Side-chain changes in a minibinder against a Fulvivirga STAS/SEC14 protein

Our target is a STAS/SEC14 domain-containing protein from Fulvivirga, with this sequence: MRLFSHEKLTISVEETQGLKYIKEEWSGILTSTIFHKLIYQSLDIYKKELKALKGKNDHFLLLADVSKLELISSKDIEWLTDEINPKYEELGFTKQAVIVPKSQMAQTTVAEYEGQTGGFDTKMFTDELAAKRWFLSLKNEE

We start from this 66-residue minibinder: HIENLSEEWKEEQFNLFKRVLRKLRKENGGSFTEDAKTYLQGMLDELFAHRLVTEEEYAKYQAIIA

The predicted pose of the binder on its target:
């Protein structure tokens, strides 16, 4: 189910083998103005929509596909980590799969985001199938 | 204000490349491994394709990482 559509970002509810998750697809060049605007729009959407997704799931799941991302600044990754990740944690995000960029500049910048601890567990993947397998492994845990 | 934000953002992209270059050179005792050269060349090509560096800057850093 599509929740949001923009040139640089689509957000949808996806499902794999009965497990629902949020899929974000980011693309192109993200200047600070566009990135901040789209992040705050995503937060508004998540405040409204995510109670239905949390249902009986033990994990609130996000797949961030940034494979088509071309450029984002290190300052904006720092901002995301410092200012936005706590807001995602408050909303109930527990697990995030990131599909890494193909662009070397974007990949270098996104790597600075890796390694989050606490309640928001983030892992990097090279393809979506590997990320879905990780999500499914969480459902099947004892 | 808008122009300043755009210029700062562009400088940030180039500064990232310079930081990565310095790090990879330092890790290899003042030179670059072949993998580091390939990675840095790819970053430099992306900066040039997006007009974030001049032809003069491109040639300068091409010579440094070669």
């Amino acid at each position: 189910m599509r929740l949001f559509s923009h040139e640089k970002l689509t957000i949808s509810v996806e499902e794999t083998q009965g497990l629902k998750y949020i899929k974000e697809e980011w693309s192109g060049i993200l200047t600070s103005t566009i990135f901040h605007k789209l992040i705050y729009q995503s937060l508004d959407i998540y405040k409204k929509e995510l109670k239905a997704l949390k249902g009986k799931n033990d994990h609130f799941l996000l797949l961030a596909d940034v494979s088509k991302l071309e450029l984002i600044s290190s300052k904006d990754i720092e901002w995301l980590t410092d200012e936005i990740n706590p807001k995602y944690e408050e909303l109930g995000f527990t697990k995030q799969a990131v599909i890494v960029p193909k662009s070397q500049m974007a990949q270098t910048t996104v790597a600075e985001y890796e390694g989050q601890t606490g309640g928001f567990d983030t892992k990097m993947f090279t393809d979506e199938l590997a990320a879905k397998r990780w999500f499914l492994s969480l459902k099947n845990e004892e | 204000h808008i122009e300043n934000l755009s210029e700062e953002w562009k400088e940030e992209q180039f500064n990232l490349f310079k930081r990565v270059l310095r790090k990879l050179r330092k890790e290899n005792g003042g030179s670059f491994t072949e993998d580091a050269k390939t990675y840095l060349q790819g970053m430099l090509d992306e900066l040039f394709a997006h007009r974030l560096v001049t032809e003069e800057e491109y040639a300068k850093y091409q010579a440094i990482i070669a």

Every structure here is modeled, and every verdict on binding is predicted from those models rather than measured.

We begin with E12W+H50V, which ranks far worse than the starting design. The binder's Glu12, on helix 1, hydrogen-bonds to target Ser73 and the backbone of Lys75, and forms a salt bridge with that lysine. Its His50, on helix 2, rests against target Ile29 and Leu71. Tryptophan puts an uncharged ring at a polar site, and valine has less reach than histidine. Either could explain why the variant cannot be placed reliably, and the start remains our working design.

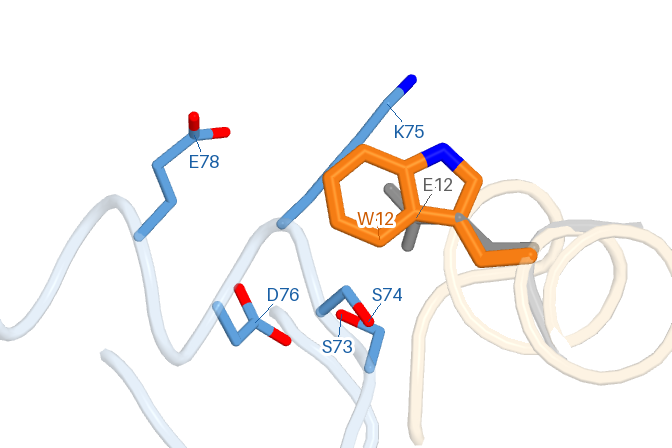
E12W is overlaid on the earlier pose near target Ser73, Ser74 and Lys75, with the old side chain gray, the new one orange and target residues blue. Here and below, any dashes link polar atoms that lie close in one sampled model; a bond that most other predictions lack is treated as absent in the text.

Round two, I2L+W9F, gives a far better predicted binder. Binder position 2 lies in a loop and makes no lasting contact with either side chain. On helix 1, Trp9 touches target Ile29, Thr31 and Leu71; Phe9 keeps both hydrophobic partners and trades Thr31 for Ser73. The binder's Glu8 also gains a salt bridge to target Lys75, and its Gln13 reaches target Met105. The smaller ring may let the helix settle more snugly, though we cannot separate the two mutations. Both enter the working design.

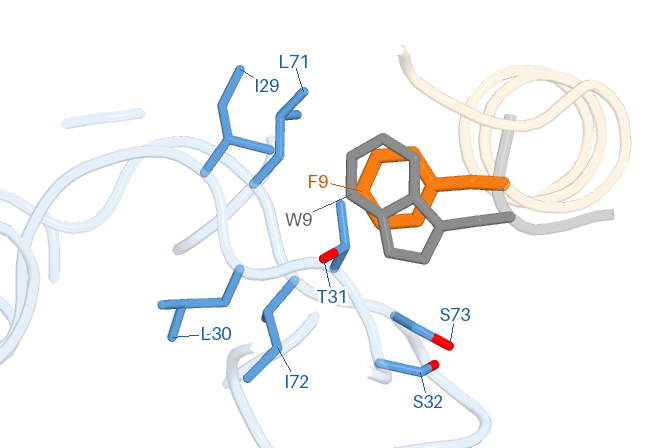
W9F is shown among target Ile29, Thr31, Leu71 and Ser73.

Next, Y39F+H50A is predicted to impair binding severely. The binder's Tyr39, on helix 2, lies against target Gln104 and hydrogen-bonds to its backbone and to Thr108. Phenylalanine lacks the hydroxyl for those bonds, while alanine removes the ring that His50 lays against target Ile29, Glu70 and Leu71. No dependable pose emerges, and we keep neither mutation.

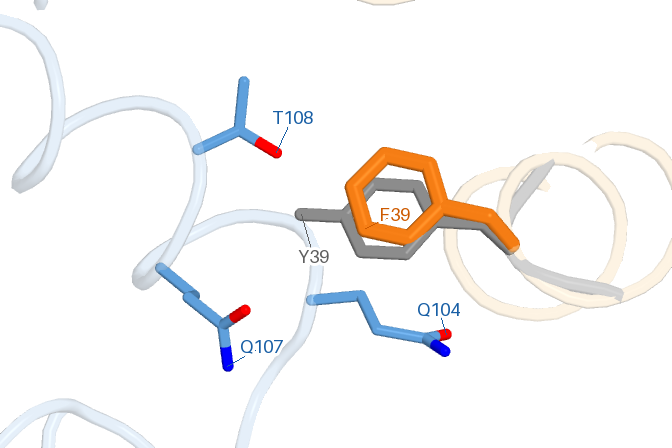
Y39F is placed on the earlier pose beside target Gln104, Gln107 and Thr108.

In round four, L2I+H50A also ranks far worse, again without a trustworthy pose. Isoleucine merely restores the starting residue at a binder position with no steady contact. Suspicion therefore falls on the loss of His50, since a methyl group probably cannot cover the target patch around Ile29 and Leu71.

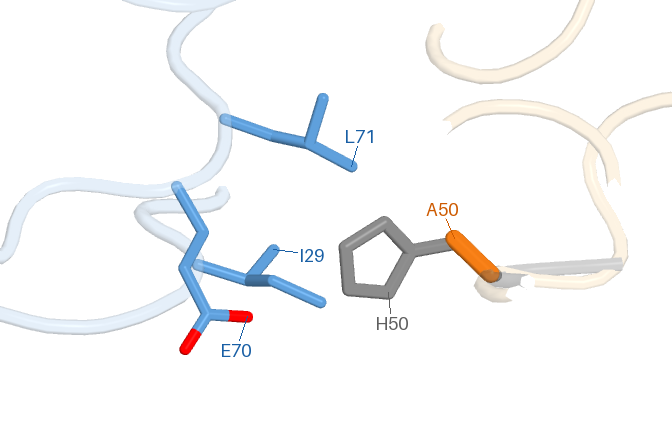
H50A is overlaid on the earlier pose with target Ile29, Glu70 and Leu71.

With Y39S+E46S we get a poorer predicted binder. The binder's Glu46, on helix 2, hydrogen-bonds to target Ser103 and the backbone of Gln104 and Met105. These sit at the start of a helix, where exposed amide groups generally welcome a carboxylate. Ser46 retains only a contact with Met105, and Ser39 just grazes Gln104. The lost hydrogen bonds plausibly outweigh a new contact between binder Leu16 and target Met105, and the working design stays as it is.

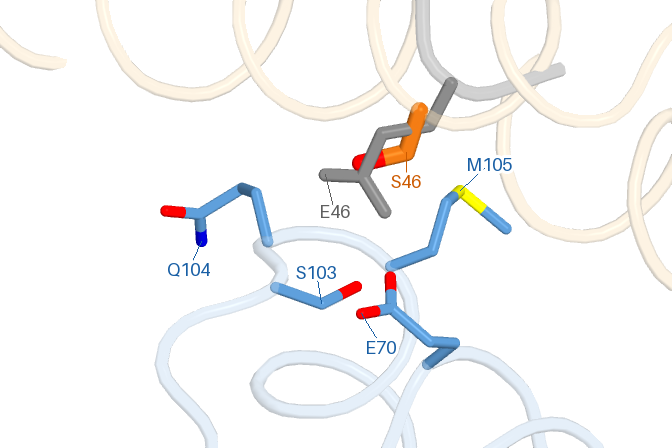
E46S is shown beside target Ser103, Gln104 and Met105.

Round six brings E12R+Q13M, predicted to be very damaging. In the working design, these helix 1 neighbors hold one stretch of the target: Glu12 bonds to Ser73 and the Lys75 backbone, and Gln13 to the Ile72 backbone. Arginine brings positive charge toward the lysine, and methionine gives up glutamine's amide. That is a plausible account, but we have no reliable pose to check it against.

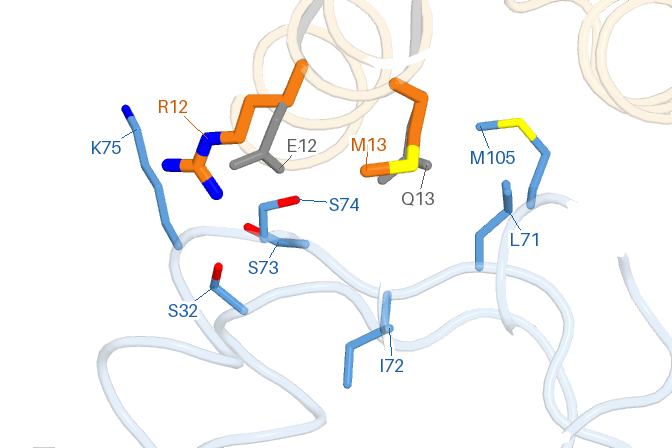
Q13M and E12R are laid onto the earlier pose near target Ile72, Ser73, Lys75 and Met105.

Now we try E7P+L52I, and it ranks better. The binder's position 7, early in helix 1, has no steady target contact as glutamate or proline. Its loop position 52 only brushes target Leu71, as leucine or isoleucine. Proline can suit a helix's first turn, but the contacts do not explain this gain. We carry both mutations into the working design.

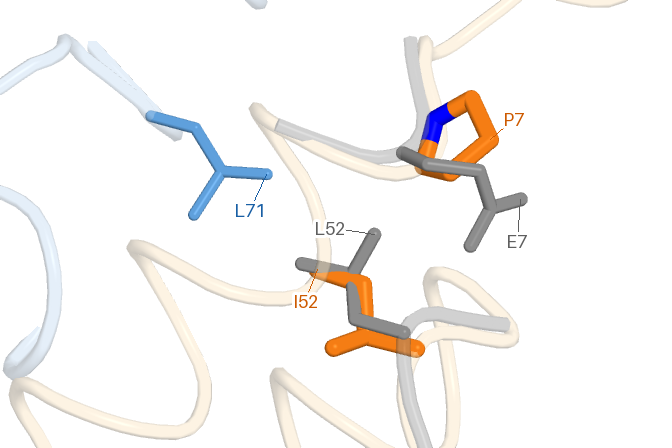
L52I and E7P are shown with target Leu71.

E12M+G42A, in round eight, yields a much poorer predicted binder, with no convincing placement on the target. Methionine cannot replace the hydrogen bonds that binder Glu12 now makes to target Ser73 and the backbone of Ser74 and Lys75. Alanine adds a methyl on helix 2 where Gly42 skims target Gln104, so crowding may contribute too.

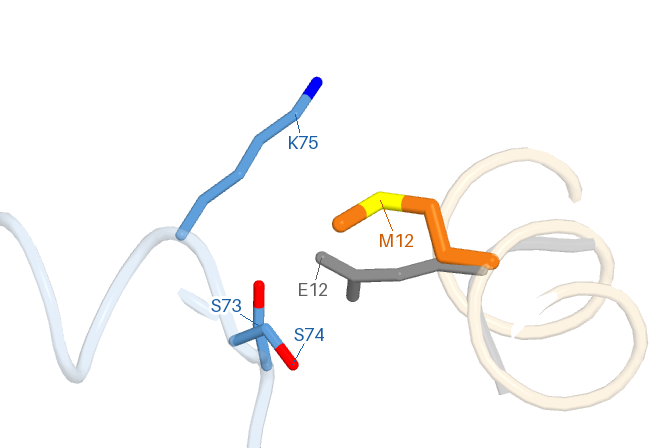
E12M is placed on the earlier pose next to target Ser73, Ser74 and Lys75.

The next pair, H50N+I52A, ranks far below the working design. There, His50 touches target Ile29 and Leu71 and hydrogen-bonds to Glu70. Asparagine can make hydrogen bonds but has no ring to pack with, and alanine shrinks the binder's loop residue beside Leu71. The variant's pose is uncertain, so thinner coverage of this patch is only an inference.

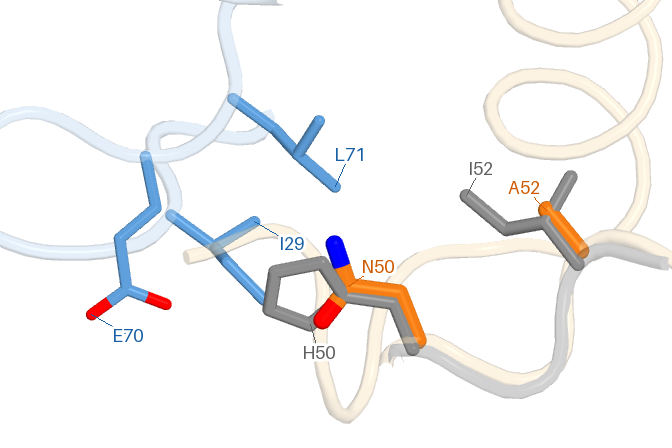
H50N and I52A are overlaid on the earlier pose by target Ile29, Glu70 and Leu71.

Round ten's E3T+E46M is predicted to impair binding greatly. The binder's Glu3, in the opening loop, forms a salt bridge with target Lys8 and touches Ile29, though it also lies near the like-charged target Glu7. Threonine cannot form that bridge, and Met46 lacks the carboxylate that bonds to target Ser103 and the adjoining backbone. No clear pose results, and either loss could be responsible.

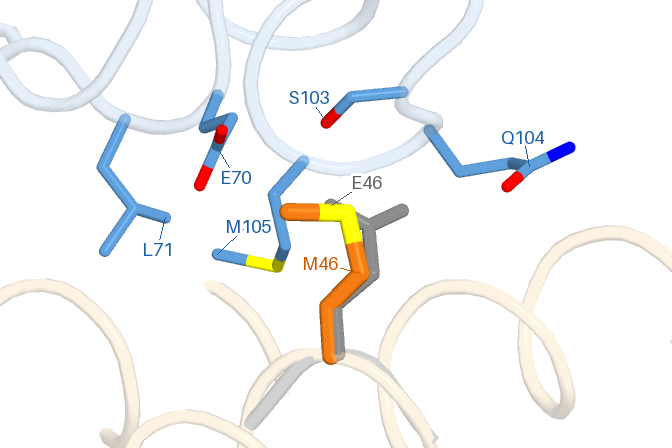
E46M is laid onto the earlier pose near target Ser103, Gln104 and Met105.

Then comes Q13I+Y39K, which is predicted to be tolerated, ranking about level with the working design. Binder Ile13 still touches target Leu71 but loses Met105 and the bond to the Ile72 backbone. Lys39 hardly reaches target Gln104 and Thr108, and binder Leu5 leaves target Ile29. In possible compensation, binder Phe9 picks up target Thr31, and Glu12 gains a salt bridge to target Lys75. So the hydrogen bonds of Gln13 and Tyr39 appear dispensable, at least in this combination. With no gain, we adopt neither mutation.

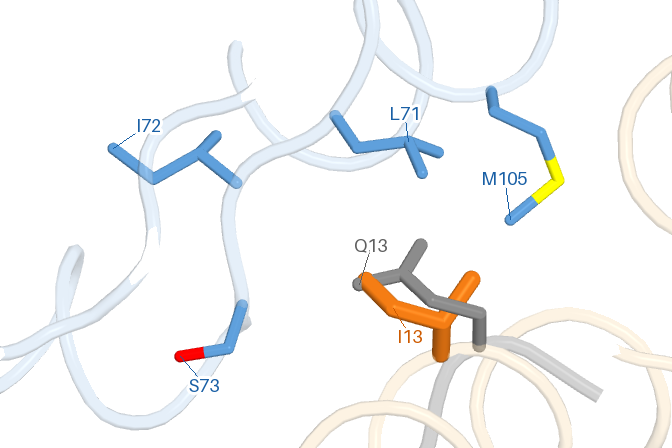
Q13I is shown with target Leu71, Ile72, Ser73 and Met105.

In round twelve, Y39F+E46V ranks far worse. Both mutations remove groups that hydrogen-bond around target Gln104, and the binder can no longer be placed with confidence. Because we have just seen Tyr39 replaced at little cost, the likelier cause is valine at 46, which is short, nonpolar and a relatively poor helix former.

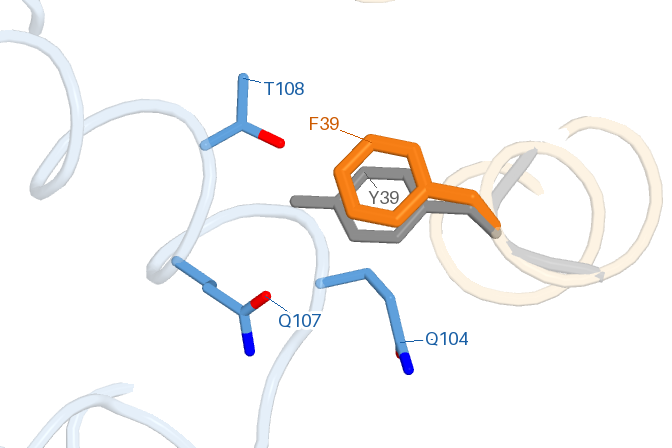
Y39F is overlaid on the earlier pose near target Gln104, Gln107 and Thr108.

E3Y+E46S is likewise a far poorer predicted binder. Tyr3 makes no stable contact where Glu3 pairs with target Lys8, and Ser46 trades glutamate's hydrogen bonds for a faint touch on target Met105. The binder shifts, its Leu5 leaving target Ile29 and its Gln13 leaving target Leu71. The drop is larger than with E46S in round five, hinting that Glu3 matters, although the partner mutation and the background both differ.

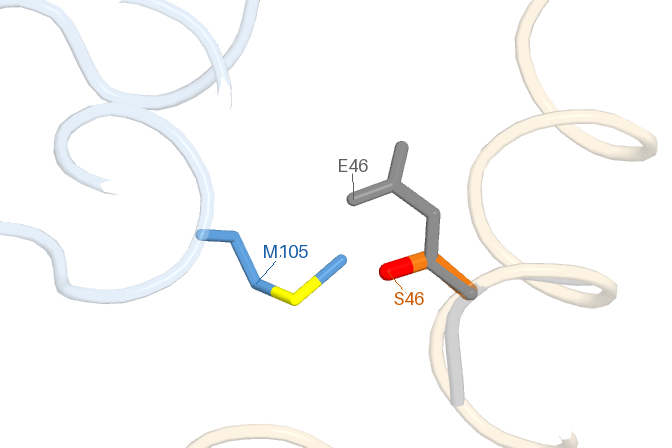
E46S is shown by target Met105, with the old binder laid onto the new pose.

For E12D+A59K, the ranking is essentially unchanged. The shorter Asp12 loses the bonds to target Ser73 and Lys75, but keeps one to the Ser74 backbone and nestles against that residue. Binder Phe9 adds a contact with target Ile72, while position 59, on helix 3, has no steady contact before or after. A carboxylate at 12 thus seems to matter more than its exact reach. We stay with the working design.

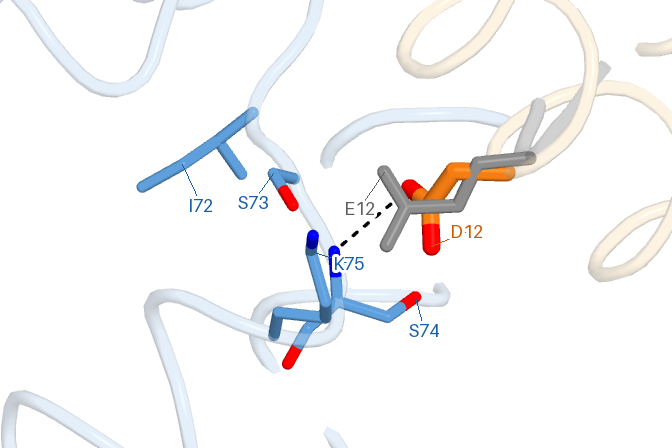
E12D is shown alongside target Ile72, Ser73, Ser74 and Lys75.

Round fifteen, R25Y+H50V, is predicted to be highly damaging. Binder position 25, on helix 1, engages the target with neither side chain. Val50 holds none of histidine's contacts with target Ile29, Glu70 and Leu71. Farther away, binder Leu5 loses target Ile29, Phe9 loses target Ser73, and Glu12 loses its hydrogen bond to that serine. This suggests that His50 helps seat the binder as a whole.

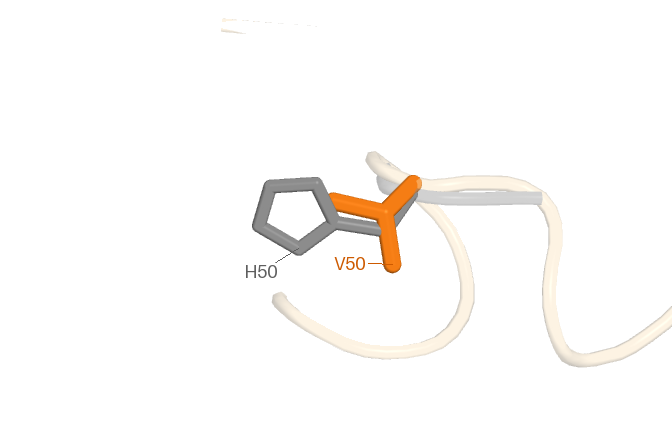
H50V is shown with the old binder laid onto the new pose and no target residue near enough to draw.

With E3R+L16F, the design ranks much worse. Arginine reverses the binder's charge beside target Lys8, and phenylalanine puts a larger, rigid ring where Leu16, on helix 1, meets target Thr108. Repulsion and crowding are both plausible, but with two mutations and no credible pose we cannot choose between them.

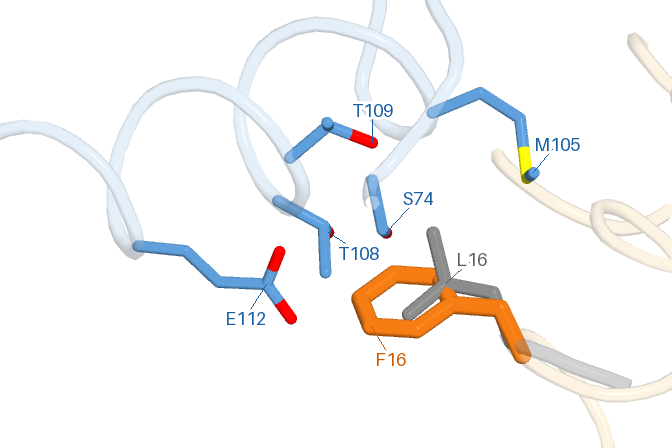
L16F is placed on the earlier pose among target Met105, Thr108, Thr109 and Glu112.

The best design overall is therefore the one from round seven, carrying I2L+E7P+W9F+L52I. It is a far better predicted binder than the start, with a confidently modeled interface, and this is its sequence: HLENLSPEFKEEQFNLFKRVLRKLRKENGGSFTEDAKTYLQGMLDELFAHRIVTEEEYAKYQAIIA

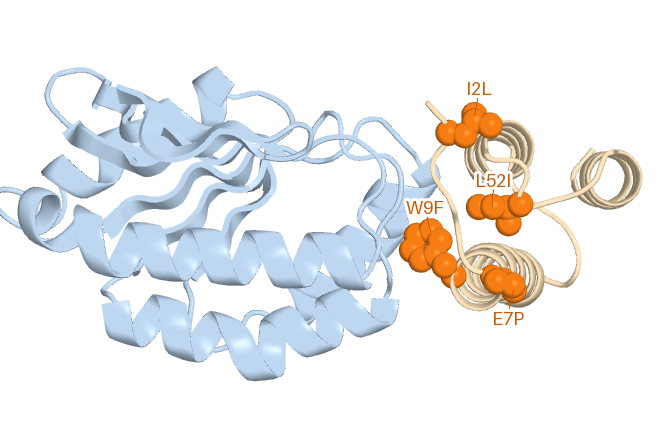
The whole final complex is shown with the target pale blue, the binder pale orange and the side chains that differ from the start as orange spheres.

So what does this target want from a binder? Remembering that every mutation comes paired with another, we can say that the predictions favor compact rings over target Ile29 and Leu71: phenylalanine at binder position 9, and histidine at 50, which also bonds to target Glu70. They favor carboxylates facing the target's backbone, with glutamate or aspartate at 12 for the Ser73 to Lys75 stretch, and glutamate at 46 for Ser103 to Met105. Glutamate at 3, opposite target Lys8, also seems preferred. The binder's Leu16, Met43 and Leu47 supply hydrophobic packing around target Met105 and Thr108, though positions 43 and 47 are never varied.

The predictions leave some freedom at binder positions 13, 39 and 59, so a visible hydrogen bond need not be an essential one. They advise caution with extra bulk at 16 or 42. Most consistently, they argue against removing the negative charge at 3, 12 or 46, and against exchanging His50 for a smaller side chain.